Let's begin with a glycine. It sits near the end of a helix in our target, the ribonuclease VapC, and having no side chain, it leaves the backbone open to a visitor. Our visitor is a 69-residue minibinder. Nothing here is measured; every structure and every effect on binding is a prediction.

The target: MFYLDTSFVTPLLLTEPSSTDVEAYLGQLPAGSLYISHWTALELASVVAREVRMKRLSVVHANTVLVEFDSLVTDSLNVLMPTIGDFGLAREYVEHFAAGLRGGDALHLAIAANHGARKILTLDAGFIAAGNQLKLPVTRGIKP

The starting binder: SEIEEAYRKMRRRMIEKSNDNSIAILFLRLMRKTGSKEEILSFGYSDDDSDDELDAIVERMKAFLEENE

Modelled complex:
Amino acid sequence: MFYLDTSFVTPLLLTEPSSTDVEAYLGQLPAGSLYISHWTALELASVVAREVRMKRLSVVHANTVLVEFDSLVTDSLNVLMPTIGDFGLAREYVEHFAAGLRGGDALHLAIAANHGARKILTLDAGFIAAGNQLKLPVTRGIKP
Amino acid sequence: SEIEEAYRKMRRRMIEKSNDNSIAILFLRLMRKTGSKEEILSFGYSDDDSDDELDAIVERMKAFLEENE
């Protein structure tokens, strides 16, 4: 089970310097092994909405991106439902103050940990540092 | 629409035959490059294609992306 945070999904939908490496990394993983959560889906919509507000995407283009995300979910992703237990564990992670973990990142970690993820994939250096401090299997997976 | 339904059938069938995620990512790359379901369908999909015919379509899709990088 490979849990993807929003930063690891976005390069599949919006062209970024990491897109080629993320595509190659995920493409070779077994069918049925990729997981996100409904929190990931909400965050992705928020990322797209911000791109529209910053005038880096048109509304038409943004809607196309969201349709392609829905296709990816249908075809290749398992979507986890956040539970009360996940929010509780996320709060505990945030309460480890030295890790500096933001609430949204803590929810990703809690969902992934409660579902027994073998790897938690993110491109965010702060997320990786915090997850490692909490001794969770957080990795970038690809070279910087 | 008929194009939308044909595209979804093509995508679903080709992805279901794969043991990894490479075909799903191929479709994402094609949509990002072309913006057109009609253009992706033009690689030759038919509902009664054999597995060998589907593999040939995949190779044409890959070649298209390599030529346009």

That glycine is target G27. Binder N21 and S22 hydrogen-bond to its backbone, and N21 also bonds to the backbone of target L26, L29 and P30. Nearby, binder R29 and R32 form salt bridges with target E23, while binder R11 pairs with target D75. Each variant carries one or more swaps in the binder and is compared with the parent, the best design so far.

## Positions 19, 20 and 28

We start with N19->E, D20->N and L28->A. N19 bonds backbone to backbone with target A31, D20 rests on Q28, and L28 leans on L72. Together, the swaps help predicted binding, and this variant becomes the parent.

E19 keeps the backbone bond, N20 settles against target G27, and A28 just grazes L12 and E68. Binder R11 gains a salt bridge to target E68 and a hydrogen bond to the S71 backbone. Perhaps the smaller alanine lets the binder sit closer, but three swaps share the credit.

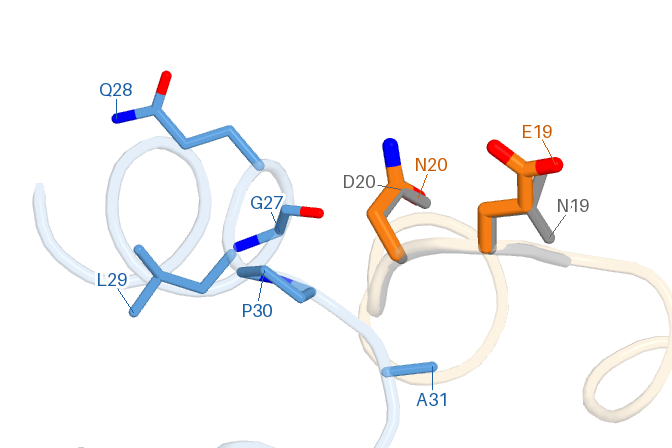
D20->N and N19->E beside target G27 to A31, with old side chains gray, new ones orange and target residues blue. Dashes in these pictures mark polar contacts in a single prediction; only those that persist from model to model count as bonds in the text.

## Positions 12 and 20

Next come R12->S and N20->Q. R12 brushes target T74 and D75, and N20 lies against G27. The predicted effect on binding is a large reduction.

Q20 turns to target Q28 and bonds to its backbone, S12 hardly reaches D75, and binder R11 loses its bond to target S71. Either the longer amide or the lost positive charge near D75 could be responsible.

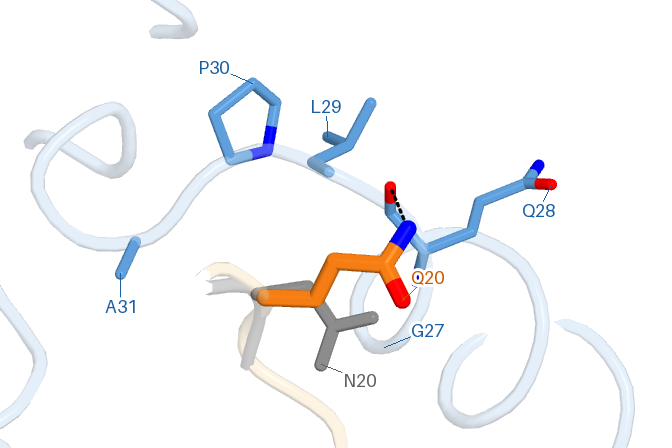
N20->Q beside target G27 to A31.

## Position 7

Y7->F removes a hydroxyl from a ring that skims target E68 and S71. By the model's reckoning, this variant binds more weakly than the parent.

F7 has no lasting contact. Binder R11 loses its bond to target S71, and binder M31 leaves target T64. The hydroxyl may suit this polar edge better than a bare ring.

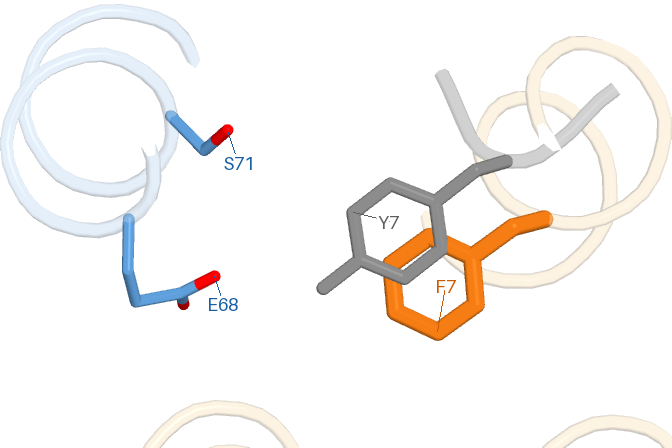
Y7->F near target E68 and S71.

## Position 23

I23->V shortens a side chain with no steady hold on the target. Predicted affinity stands about level with the parent's, so we keep the parent. Valine makes no lasting contact either, which probably explains the indifference.

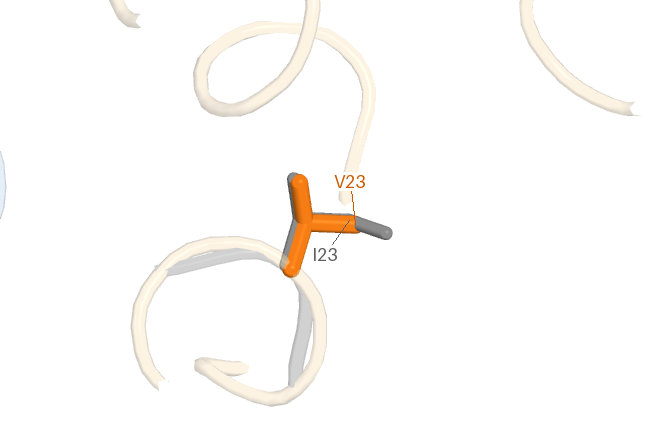
I23->V, with no target residue close enough to draw.

## Position 24

A24->K puts a long, charged chain where a methyl group grazes target L72 and S76. For predicted binding, this is very harmful. The complex no longer has a reliable arrangement, perhaps because there is little room here.

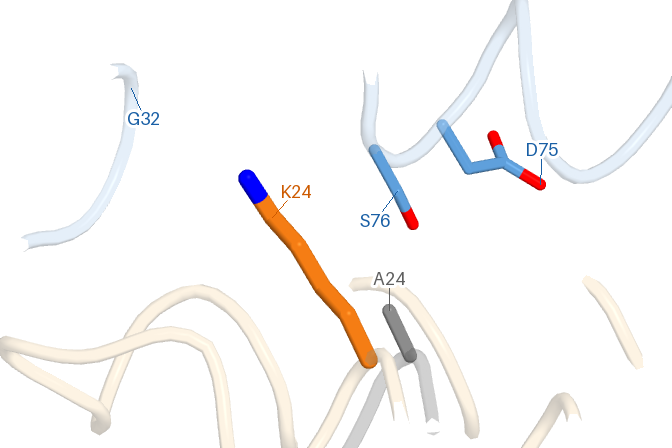
A24->K near target G32, D75 and S76.

## Positions 11, 20 and 29

Now take R11->M, N20->R and R29->M. R11 bridges target E68 and D75 and bonds to S71, N20 touches G27, and R29 pairs with E23. The combination badly hurts predicted binding.

The binder's placement becomes uncertain. Methionine cannot form either arginine's salt bridges, a plausible cause, though the larger residue at 20 may contribute.

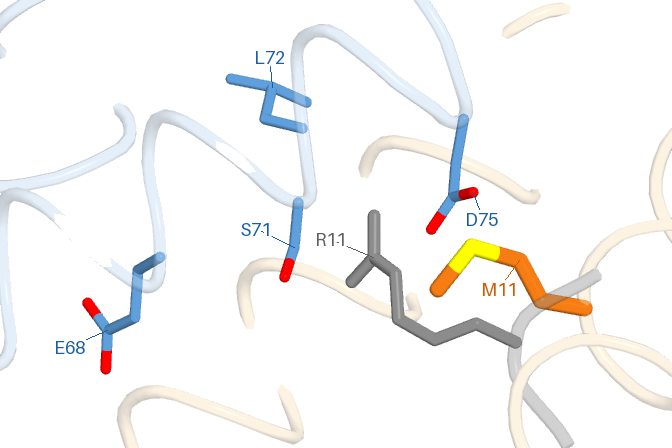
R11->M among target E68, S71, L72 and D75.

## Positions 19, 20 and 29

Here we have E19->D, N20->H and R29->L. The old residues meet target A31, G27 and E23, respectively. Judged against the parent, the computed effect is a steep drop in binding.

No dependable docking emerges. Leucine cannot pair with target E23, and histidine may crowd the loop, but we can't separate these effects.

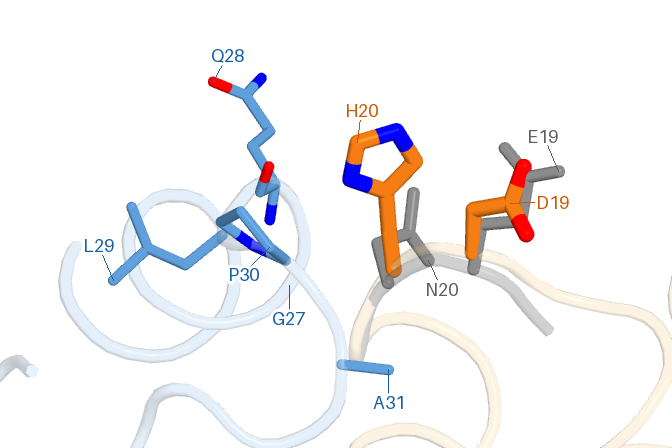
N20->H and E19->D beside target G27 to A31.

## Positions 24, 28 and 37

A24->Q, A28->L and K37->Q replace three light contacts: A24 with target L72 and S76, A28 with L12 and E68, and K37 with V67. The model makes this a far weaker binder than the parent.

Q24 presses on target S76, L28 meets L12 and L72, and Q37 has no steady partner. Meanwhile, binder R11 loses its bonds to target E68 and S71, and binder I25 leaves target L12. The added bulk may wedge the surfaces apart.

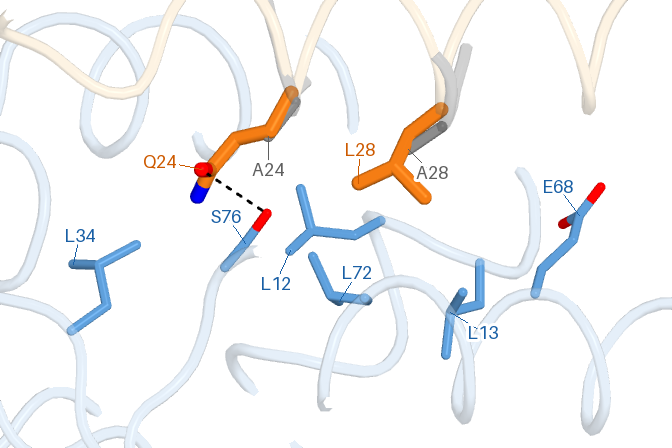
A28->L and A24->Q near target L12, L13, L72 and S76.

## Position 33

K33->L exchanges a charged side chain, with no regular target contact, for a hydrophobic one. Predicted affinity stands above the parent's, and we carry L33 forward.

The leucine stays clear of the target too, so contacts don't explain the gain. It might stabilize the binder's second helix.

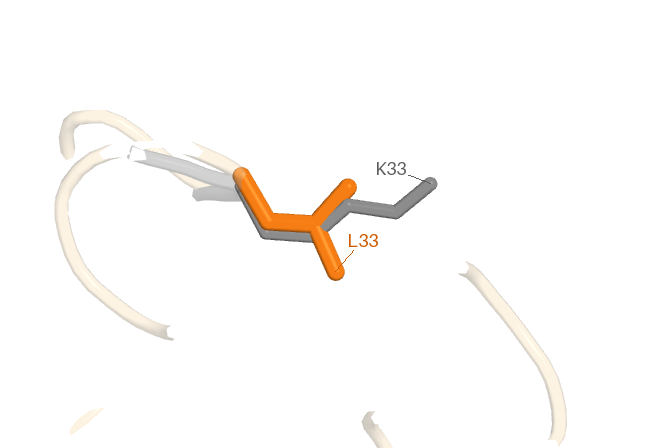
K33->L, with no target residue within drawing range.

## Positions 31 and 49

Consider M31->F with D49->A. M31 lies across target T64 and E68, while D49 sits in a loop without steady target contact. The pair is beneficial for predicted binding and gives us a new parent.

F31 covers both old partners and adds target V67. Binder A28 closes on target E68, although binder R11 gives up its bond to the S71 backbone. A broad ring plausibly suits this helix face, but A49, still out of contact, may also help by removing a negative charge.

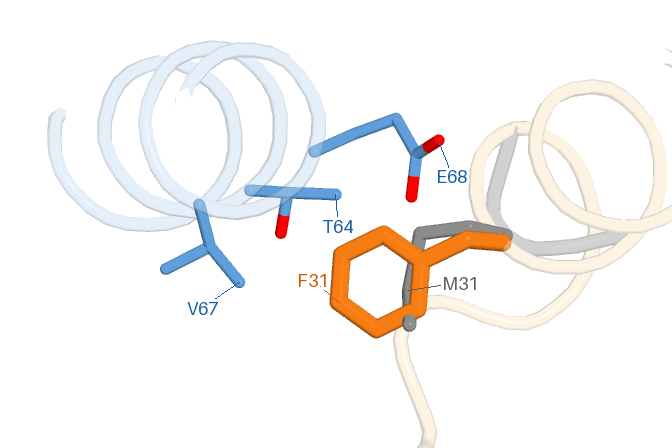
M31->F against target T64, V67 and E68.

## Position 24

A24->L enlarges the methyl group that skims target L72 and S76. This swap hurts predicted binding.

L24 rests against both, while binder R11 gains a bond to target S76 and binder R12 pairs with target D75. Yet binder I15, N20 and I25 lose their contacts with target D75, G27 and L12, respectively. As with lysine, size seems to be the trouble: making room may shift the whole binder.

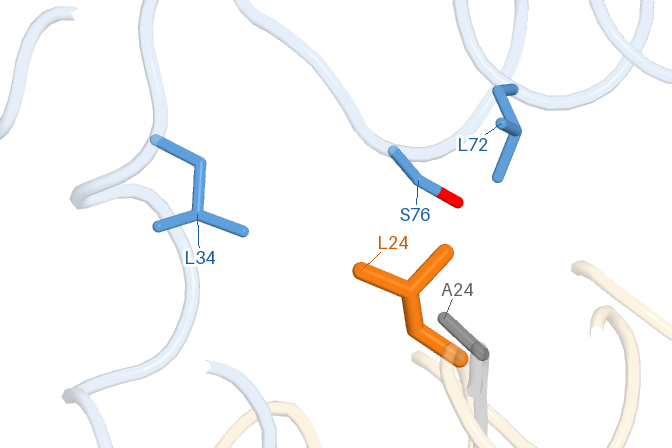
A24->L near target L34, L72 and S76.

## Position 11

R11->Y replaces the arginine that bridges target E68 and D75 and touches S71. The predicted effect is a large reduction in binding.

Y11 leans on target D75 and hydrogen-bonds to S76, but both salt bridges are gone, and binder I15 and A28 lose contacts. A neutral ring seems a poor substitute for a positive charge between two acids.

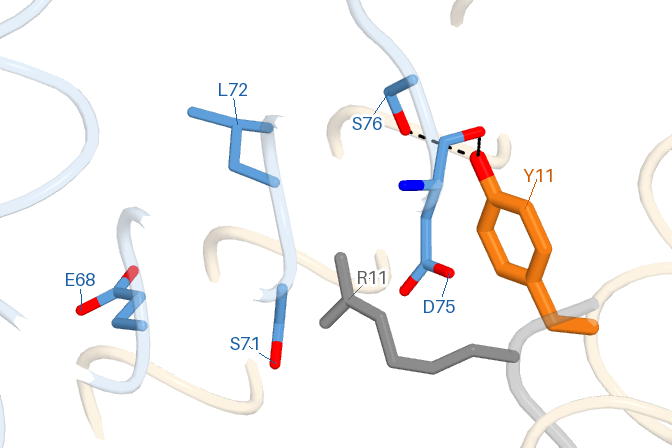
R11->Y among target E68, S71, D75 and S76.

## Positions 19, 25 and 28

Now E19->L, I25->L and A28->F. E19 bonds to the backbone of target A31, I25 touches L12 and E23, and A28 sits against E68. By the model's reckoning, this variant binds far more weakly.

L19 keeps the backbone bond, L25 moves to target L26, and F28 reaches L12, L13, E68 and L72. However, binder R11 loses target E68 and S71, and binder F31 loses target T64. The big ring may make its contacts at its neighbors' expense, though it isn't tested alone.

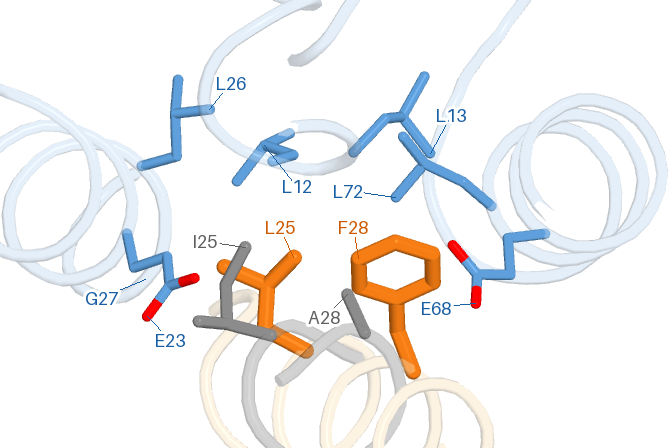
I25->L and A28->F near target L12, L13, E23, L26, E68 and L72.

## Positions 19, 31 and 32

Take E19->F, F31->Y and R32->H. E19 meets target A31, and F31 covers T64, V67 and E68. R32 is busy: it bonds to target T15 and the backbone of P11 and L12, touches L13 and L14, and pairs with E23. Predicted affinity falls far below the parent's.

The binder finds no convincing position. Histidine, shorter and mostly uncharged, is a likely suspect, though the other swaps may matter.

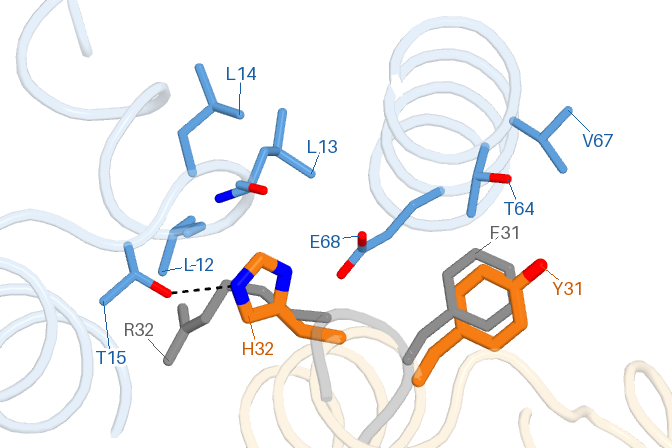
R32->H and F31->Y near target L12 to T15, T64, V67 and E68.

## Position 31

F31->D puts a small acid in place of the ring on target T64, V67 and E68. For predicted binding, this is harmful.

D31 touches only target E68, placing two negative charges together, and binder R11 loses its bridge to that glutamate. Repulsion and lost hydrophobic cover probably both count.

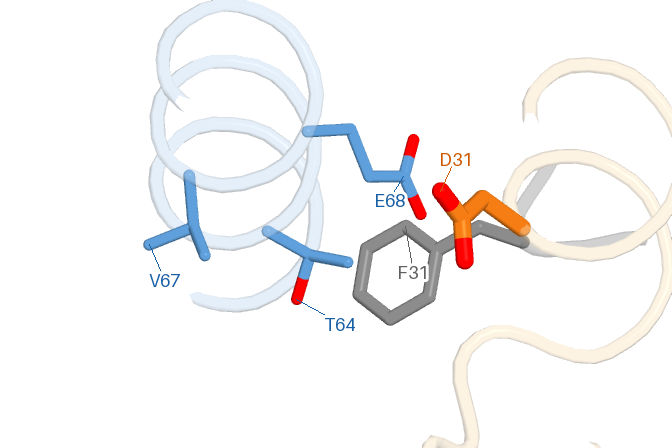
F31->D against target T64, V67 and E68.

## Position 20

N20->W brings the largest side chain to a spot resting on target G27 and Q28. It severely hurts predicted binding, and the modelled complex becomes unreliable.

Tryptophan may simply not fit so near the target backbone. The variants with glutamine, arginine or histidine here fit that reading, although each has other swaps.

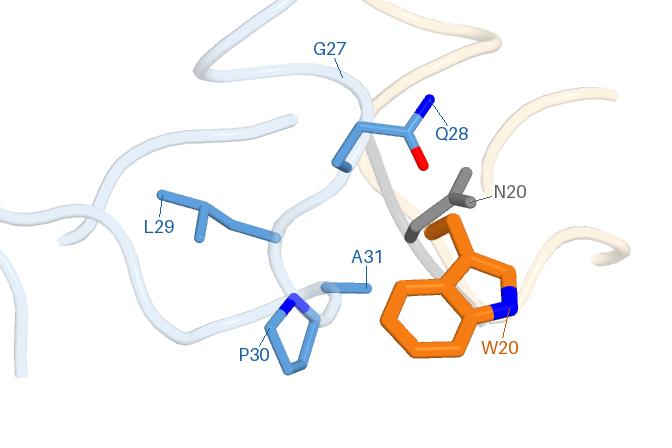
N20->W beside target G27 to A31.

## Position 28

A28->L, by itself, restores the starting leucine where alanine touches target E68. The computed effect on binding is a large reduction.

L28 reaches target L72 again, but binder I25, F31 and R32 lose target L12, V67 and L13, respectively. This isolates position 28, and suggests that a small residue lets its neighbors close in.

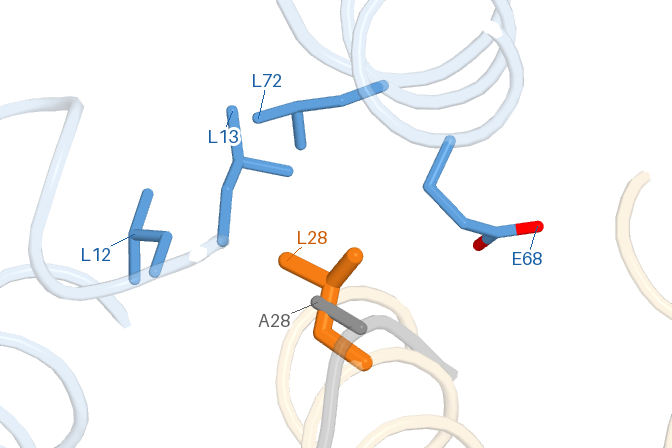
A28->L among target L12, L13, E68 and L72.

## Position 32

R32->S shortens the arginine that runs along target P11 to T15 and pairs with E23. The model rates this a much weaker binder, with no trustworthy placement. Serine has neither the reach nor the charge for that network, which likely anchors the binder.

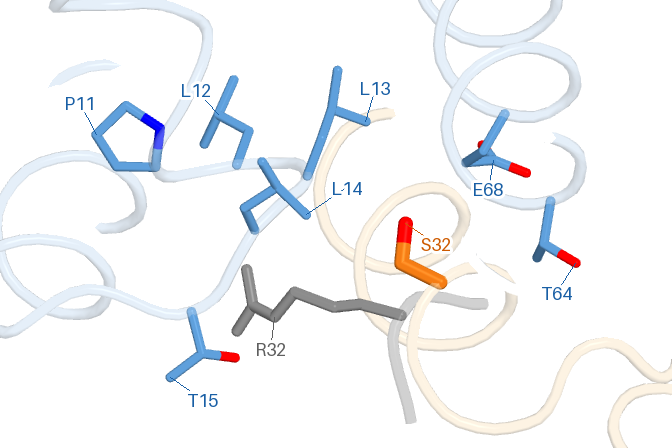
R32->S near target P11 to T15, T64 and E68.

## Positions 7, 22 and 37

Here the swaps are Y7->K, S22->H and K37->V. Y7 skims target E68 and S71, S22 bonds to the G27 backbone, and K37 brushes V67. Predicted affinity stands far below the parent's.

H22 keeps its backbone bond and adds contacts with target G27 and Q28, while K7 and V37 have no steady partners. Binder R11, N20 and I25 lose target S71, G27 and L12, respectively. Histidine may displace the loop, but the cause remains unresolved.

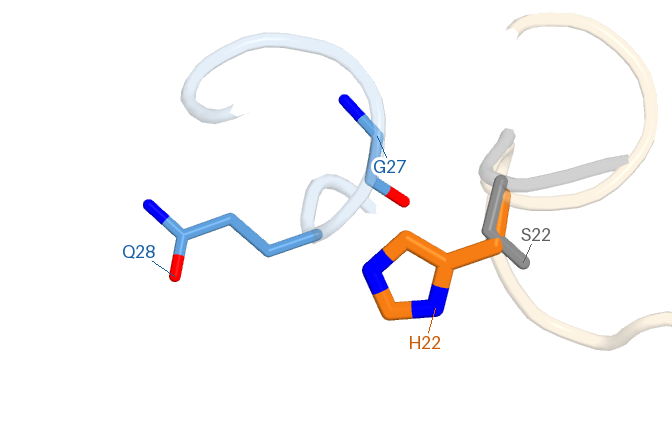
S22->H beside target G27 and Q28.

## What this target wants

Our best design carries N19->E, D20->N, L28->A, M31->F, K33->L and D49->A. It is predicted to bind far better than the start, with a confidently modelled interface, although binder E69 lies near the like-charged target E23.

The final binder: SEIEEAYRKMRRRMIEKSENNSIAILFARLFRLTGSKEEILSFGYSDDASDDELDAIVERMKAFLEENE

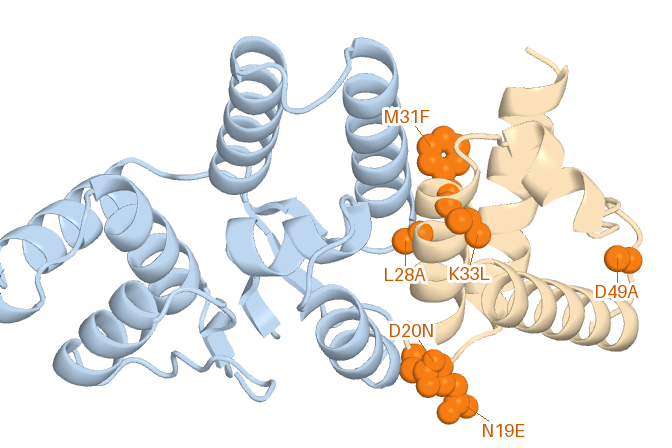
The whole final complex, with the target pale blue, the binder pale orange and side chains that differ from the start as orange spheres.

The predictions favor arginine at binder position 11, between target E68 and D75, and at 32, where it joins E23 to the backbone of P11 and L12. Arginine at 29 also pairs with target E23, though it is never swapped alone.

Around our glycine, they favor a compact binder loop: asparagine at 20, with N21 and S22 bonding to the target backbone. N21 is never varied, so its role rests on modelled contacts. On the binder's second helix, they favor alanine at 24 and 28, a hydrophobic ring at 31 over target T64 and V67, and leucine at 33. Tyrosine is preferred to phenylalanine at 7.

What the predictions warn against is removing the arginines' charges, placing an acid beside target E68, and adding bulk at binder positions 20, 24 or 28, where a new contact can cost several existing ones.